# Shaping a minibinder against bacterioferritin

Our target was bacterioferritin, an iron-storage protein, from Bacteroidota. The site was a helical surface and an adjoining loop, with hydrophobic side chains bordered by acidic residues and histidines.

The target sequence: MKGYEDLINVLNSILADELNAINQYLVHSEMCENWGYAQLYLAIHGQAMDEMHHSDWLMERNNFIERAPKVSKLIPVTTLKSIAEIIAEDIDVNINAVNSYNNTIKLANEIYDQVTDELLAIIAKTDEDYEAWNQIQSSQLKQINKENYMMNQALN

The starting binder, 87 residues long: MEDLKELLEILEMVKELVFRLADEEEKKIIEESFKKIKEFVENDKLDELVEYVEKELKSPVSEYETIKFFFRLVLSEVKNVLRERRK

This is the structural model for those sequences.
Amino acid sequence: MKGYEDLINVLNSILADELNAINQYLVHSEMCENWGYAQLYLAIHGQAMDEMHHSDWLMERNNFIERAPKVSKLIPVTTLKSIAEIIAEDIDVNINAVNSYNNTIKLANEIYDQVTDELLAIIAKTDEDYEAWNQIQSSQLKQINKENYMMNQALN
Amino acid sequence: MEDLKELLEILEMVKELVFRLADEEEKKIIEESFKKIKEFVENDKLDELVEYVEKELKSPVSEYETIKFFFRLVLSEVKNVLRERRK
């Protein structure tokens, strides 16, 4: 059962990362809402809600395998930052999440846990799609006049 | 009230998710607040619930990041229901 113990420990670490991602996306979406950028709010808020569903799936999987220990405390999210910094930080979360899921899939495969493998693959695909979206925002901020980009993000 | 039932189910999930982060003191605070939140939802007092949560976010209990996270999630879900009602 040593391979299963390693998988459980990594799943608990991933759950902690998901909870921190939710908090970060909520704060960032709230900042965008306060600035009046409805489209950025909707997109980033949607990411927070999807991560909440991912966290619920991970908790259900963890309970099925074995009861998980308490996860680490939340990391505070700062609010003195620009929209460009928000997007860059969210890209980092997306990249780190995909790497973590791919590494954990390897552990699941080693112990023939196909259910966990398939769950993590679905979650990883979602995070890859969010990375692609955030990369487009980053590219547009660099290539398009910032005022025009931000005006489009304020449209309902 | 289908949207209120769905909201309460989501808020129960939020409470359980945050409990994975919370220490025993934080859990007590969350449980006491959740009793009030549930009452607001069951009585369809969602505007009053928003006011309650916004006040708690400014209060000393939200100096704990876990408590702040809990109230932010609650506020987000309640505001979504209110937005859908206005469509």

All structures and effects described here are a model's predictions, unverified by experiment. Each step changed the best binder so far, which we'll call the reference, and was compared with it.

## 1. R83V and K87Q

We began with R83V and K87Q. Binder R83 formed a salt bridge with target E33 and a hydrogen bond with target Y41, while K87 had no steady partner. In this mutant, predicted binding diminished. The binder adopted a different pose, with V83 grazing target E66, perhaps because the arginine's anchoring was gone.

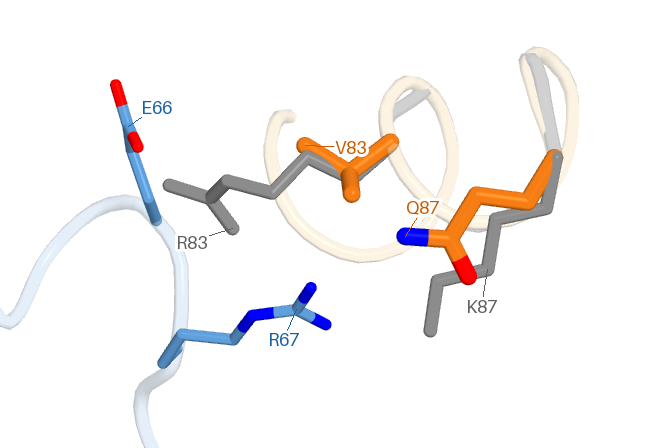
R83V and K87Q near target E66 and R67, with old side chains gray, new ones orange and target residues blue. These views use one predicted model apiece and draw its polar contacts as dashes; the description keeps to bonds found in a majority of the models.

## 2. V14A, L21W and T66I

Binder L21 rested on target L19, V71 and L74, while V14 and T66 brushed target M52 and L74, respectively. Against the reference, V14A, L21W and T66I sharply lowered predicted affinity. No reliable pose emerged. Tryptophan may have been too bulky for the leucine's patch, although no change was isolated.

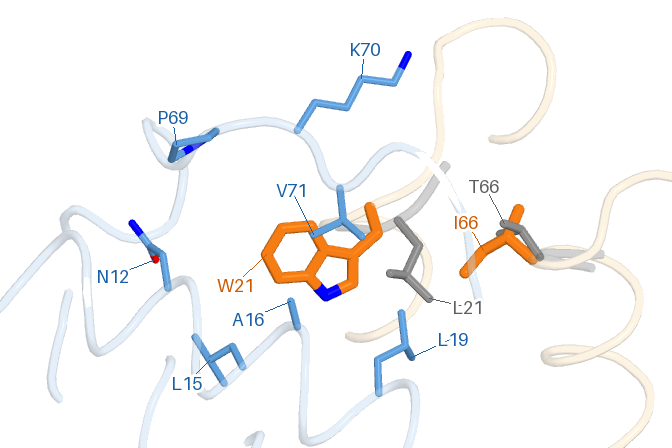
L21W and T66I, with target L15, L19 and V71.

## 3. E65W and R83N

Binder E65 lay against target P76, and R83 held target E33 and Y41. Modeling suggested that, upon E65W and R83N, the binder lost affinity. W65 met target H53, N83 had no lasting contact, and binder L21 and F69 left target L74. The shifted pose probably cost useful packing.

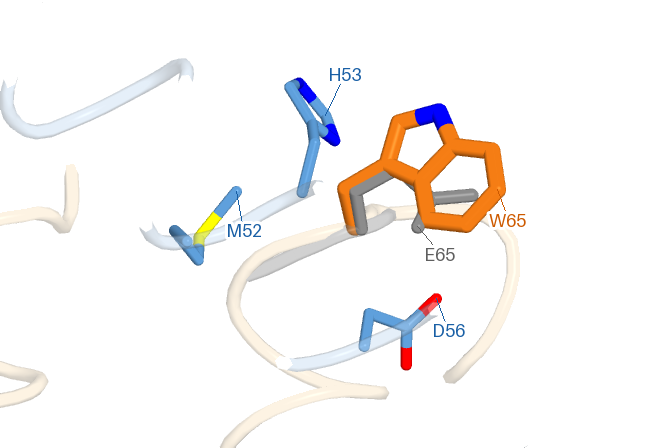
E65W, with target M52, H53 and D56.

## 4. N80H, R83V and K87Q

Binder N80 skimmed target Y41 and H45, R83 held target E33 and Y41, and K87 was free. Predicted affinity after N80H, R83V and K87Q: improved. This became the reference. Comparison with step 1 pointed to N80H as the difference, but none of the new residues touched the target steadily, so contacts did not explain why.

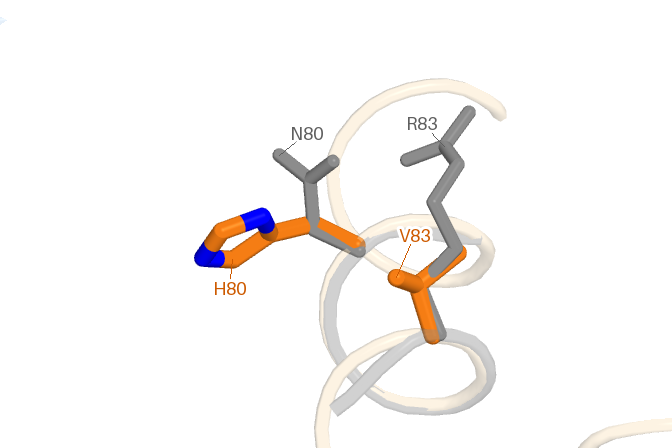
R83V and N80H, with no target residue close enough to draw.

## 5. M13E, L17F and L57K

Let's talk about M13E, L17F and L57K. Binder M13 touched target M52 and D56, L17 touched target L19, S55 and M59, and L57 had no steady partner. Predicted binding hardly changed, so the reference stayed. E13 hydrogen-bonded to target H53, and F17 additionally reached target I22, M52 and D56. As the pose shifted, however, binder R72 lost its salt bridge to target E30, and such losses may have offset the gains.

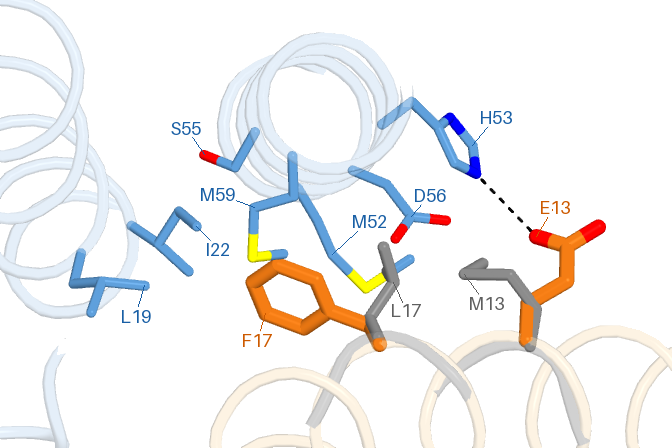
L17F and M13E, with target L19, I22, M52, H53 and M59.

## 6. L17I, R72Y, L73A and E77W

Binder L17 sat on target L19, S55 and M59, R72 paired with target E30, L73 covered target L26, and E77 grazed target M49 and M52. With L17I, R72Y, L73A and E77W, the binder was expected to bind far less avidly. I17, A73 and W77 all met target M52, while Y72 lay on target L26 and E30. That packing apparently could not replace the leucines and the salt bridge.

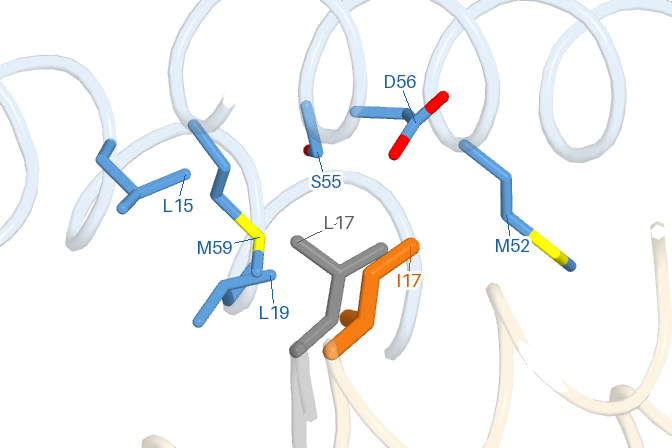
L17I, with target L19, M52, S55 and M59.

## 7. L17F and S76V

Next came L17F and S76V. Binder L17 occupied its patch around target L19, and S76 hydrogen-bonded to target H45 and touched target M49. The mutant's computed binding diminished. In a different pose, F17 met target I22, N23, V71 and L74, and V76 met target I65 and A68. Since phenylalanine had been accommodated in step 5, losing the serine hydroxyl was the likelier cause.

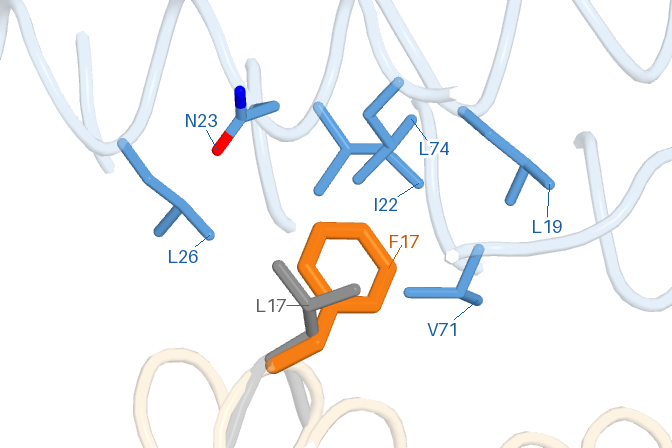
L17F, with target I22, N23, V71 and L74.

## 8. L21Q and R72Y

Binder L21 contacted target L19 and L74, and R72 paired with target E30. With the reference as baseline, L21Q and R72Y greatly lowered modelled affinity. The binder could not be placed with confidence. Plausibly, glutamine suited the greasy patch poorly, and tyrosine could not supply arginine's charge.

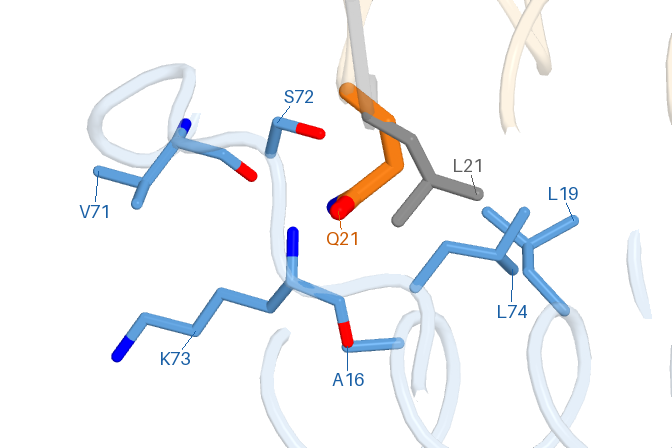
L21Q laid onto the earlier pose, with target L19, V71 and L74.

## 9. E26Y and E65I

Binder E26 had no stable contact, and E65 only brushed target L74. Modeling suggested that the binder lost affinity upon E26Y and E65I. Y26 remained unengaged, while I65 settled on target M52 and H53 in a different pose. A new hydrophobic spot may have encouraged a poorer arrangement.

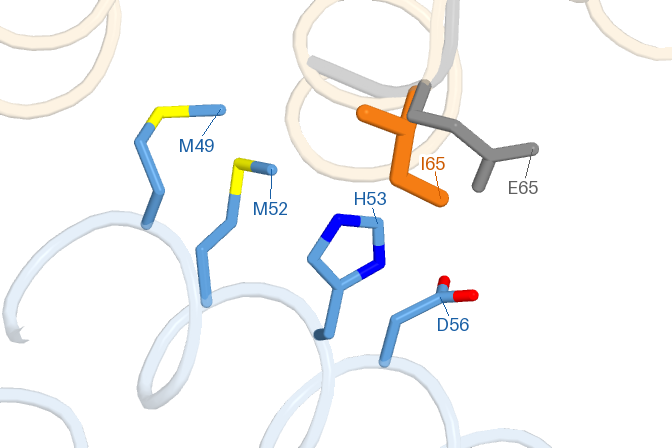
E65I, with target M49, M52, H53 and D56.

## 10. L17W, L21H and E65I

Binder L17 and L21 shared the patch around target L19, and E65 skimmed target L74. Predicted affinity after L17W, L21H and E65I: greatly reduced. The binder docked differently, with W17 hydrogen-bonding to target N23, H21 to target E30, and I65 against target M52 and H53. The new bonds probably did not repay the lost leucine packing.

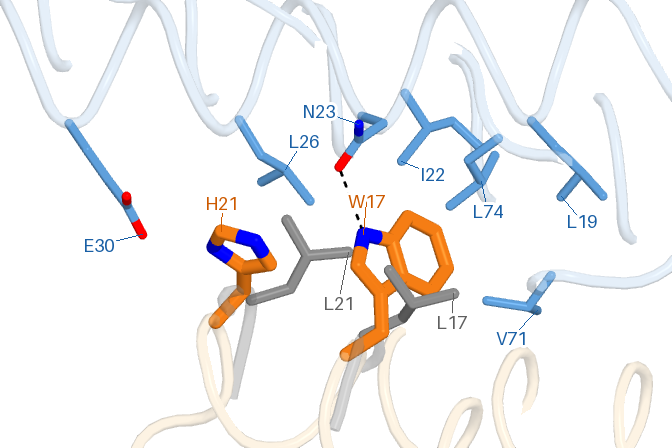
L17W and L21H, with target I22, N23, L26 and E30.

## 11. R20L and E65P

Let's turn to R20L and E65P. Binder R20 hydrogen-bonded to target N12 and leaned on target L15, while E65 grazed target L74. The pair hurt predicted binding badly. The pose shifted, L20 nestled among target L15, L19, M59, P69 and V71, and P65 stayed peripheral. Losing arginine's polar contact, or straining helix 4 with proline, may have outweighed the extra packing.

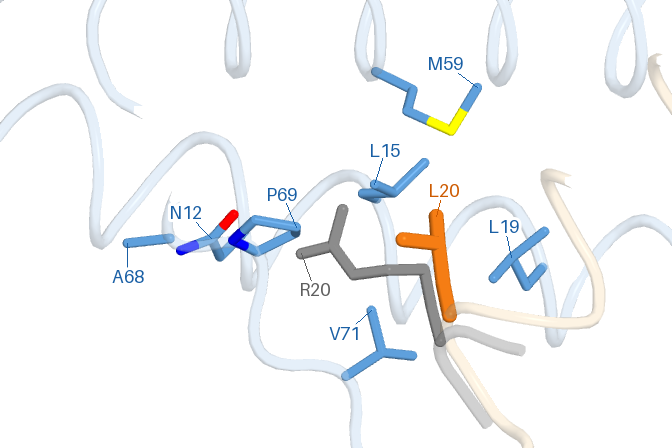
R20L, with target N12, L15, L19, M59 and V71.

## 12. L17A, E65D, F69R and E77K

Binder F69 spread across target L19, I22, N23, L26 and L74, and L17 covered target L19, S55 and M59. Binder E65 and E77 made only glancing contacts. With L17A, E65D, F69R and E77K, the binder was predicted to bind far less avidly. No dependable pose remained. Shrinking one hydrophobic anchor and putting a charge on another likely undermined the center of the interface.

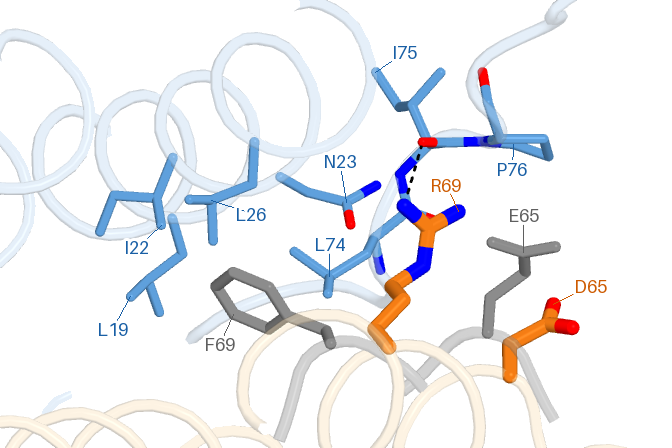
F69R and E65D, with target L19, I22, N23, L26 and L74.

## 13. I10A, M13E, L17F and E65N

Binder M13 touched target M52 and D56, and L17 touched target L19, S55 and M59. I10 had no steady partner, and E65 brushed target L74. Modeling suggested that, upon I10A, M13E, L17F and E65N, the binder gained affinity, making this the reference.

E13 hydrogen-bonded to target H53, and F17's ring spanned target L19, I22, M52, S55, D56 and M59. In the shifted pose, binder R20 engaged both the charge and the backbone of target D56. Step 5 had shared M13E and L17F without a gain, so I10A, E65N or keeping L57 presumably mattered.

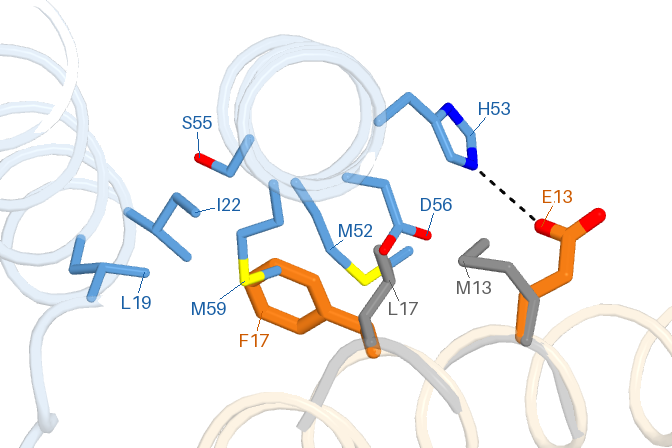
L17F and M13E, with target L19, M52, H53, D56 and M59.

## 14. E13R, R20P, L21I and K79L

This step combined E13R, R20P, L21I and K79L. Binder E13 bonded to target H53, and L21 touched target L19 and M59. R20 formed salt bridges with target D56 and E60, as K79 did with target E30 and E33. The mutant's predicted binding diminished greatly. I21 still reached target L19, but R13 and L79 disengaged, and P20 merely grazed the target loop. Lost charge pairing and a proline within helix 1 were plausible causes.

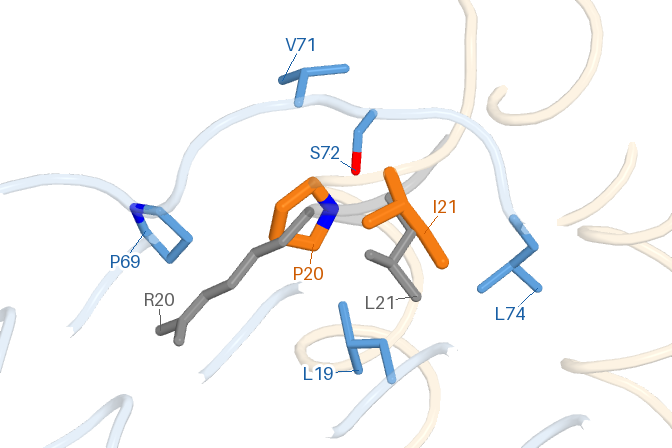
L21I and R20P, with target L19, P69, V71 and L74.

## 15. N65S and L73D

Binder N65 skimmed the target loop, while L73 pressed on target L26 and M52. Relative to the reference, N65S and L73D lowered computed affinity steeply. S65 remained marginal, D73 made only faint contact, and binder F69 left target N23. Aspartate was the likelier culprit, since burying a charge against hydrophobic side chains is costly.

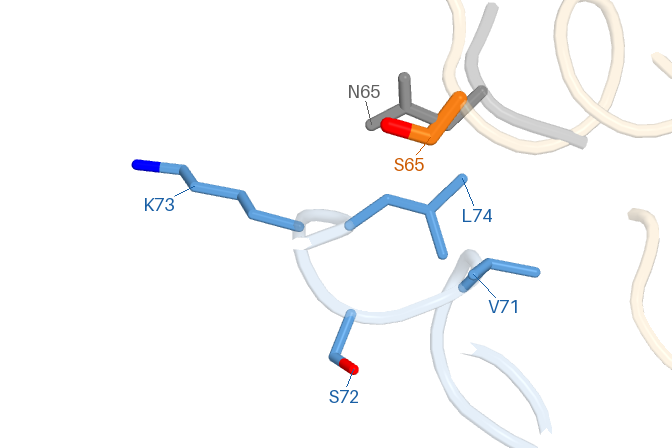
N65S, with target V71, S72, K73 and L74.

## 16. L75F and E84R

Binder L75 grazed target E30, and E84 grazed target L42. Predicted affinity after L75F and E84R: essentially unchanged, so the reference stayed. F75 leaned on target E30 and R84 remained peripheral, while binder K79 lost its salt bridge to target E30. The exchange may have roughly balanced out.

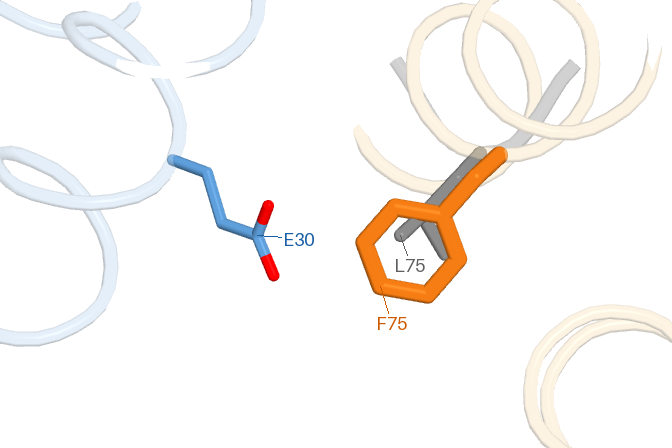
L75F, with target E30.

## 17. F17H, R20Y and S76K

Let's consider F17H, R20Y and S76K. Binder F17 filled the patch around target L19 and M59, R20 paired with target D56 and E60, and S76 hydrogen-bonded with target Y41 and H45. The changes severely hurt predicted binding. No convincing pose was found. A more polar ring, lost salt bridges and a long lysine in serine's place could each have contributed.

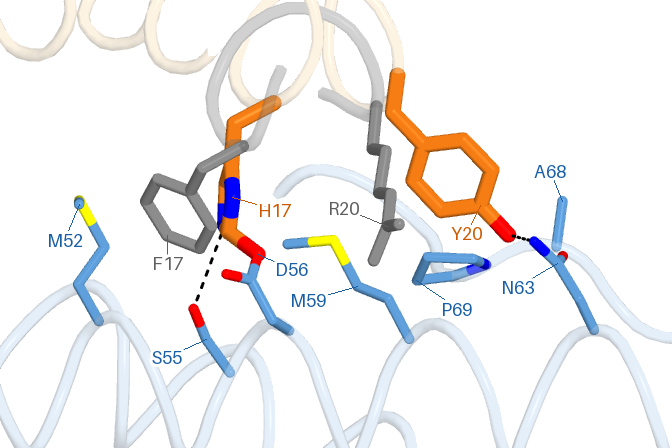
F17H and R20Y, with target M52, S55, D56 and M59.

## 18. D44N and Y64D

Binder D44 and Y64 sat in loops, neither steadily touching the target. With D44N and Y64D, the binder was expected to bind more avidly, and it became the reference. Neither new residue engaged the target, so the contacts left this gain unexplained.

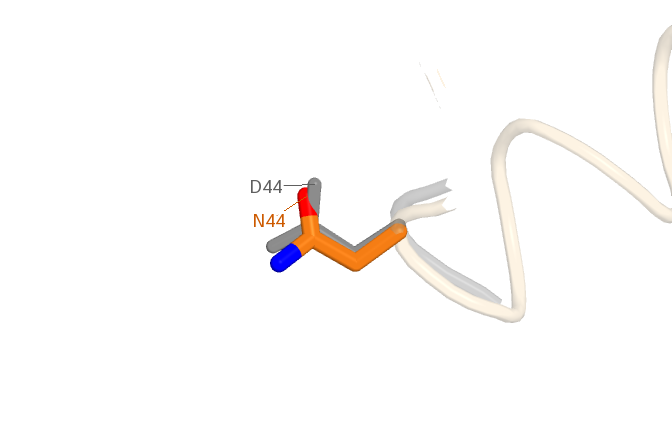
D44N, with no target residue close enough to draw.

## What this target wants from a binder

The best design came from step 18 and carried I10A, M13E, L17F, D44N, Y64D, E65N, N80H, R83V and K87Q. It was predicted to bind far better than the start, with a confidently modelled interface.

Its sequence: MEDLKELLEALEEVKEFVFRLADEEEKKIIEESFKKIKEFVENNKLDELVEYVEKELKSPVSEDNTIKFFFRLVLSEVKHVLVERRQ

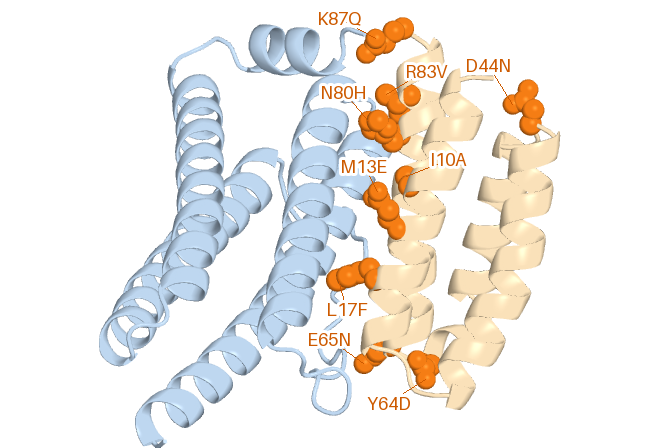
The final complex, with the target pale blue, the binder pale orange and side chains differing from the start as orange spheres.

The predictions favored a hydrophobic center built from binder helices 1 and 4. F17, L21 and F69 gathered around target L19, with both rings reaching target I22, while L73 covered target L26. Leucine also served at position 17, and phenylalanine accompanied a gain in only one combination.

Around that center, they favored complementary polar side chains: R20 against target D56, K79 against target E30 and E33, and hydrogen bonds from E13 to target H53, R72 to target N23, and the small S76 to target H45. In the final model, binder H80 lay against target Y41 and H45, and a modest polar residue, N65, bordered the target loop.

They disfavored designs with alanine, polar or charged residues in the hydrophobic center, any tested replacement of binder R20 or L21, bulky hydrophobic residues at position 65, or prolines in the contacting helices. Because the changes came in groups, these preferences for individual positions remain inferences.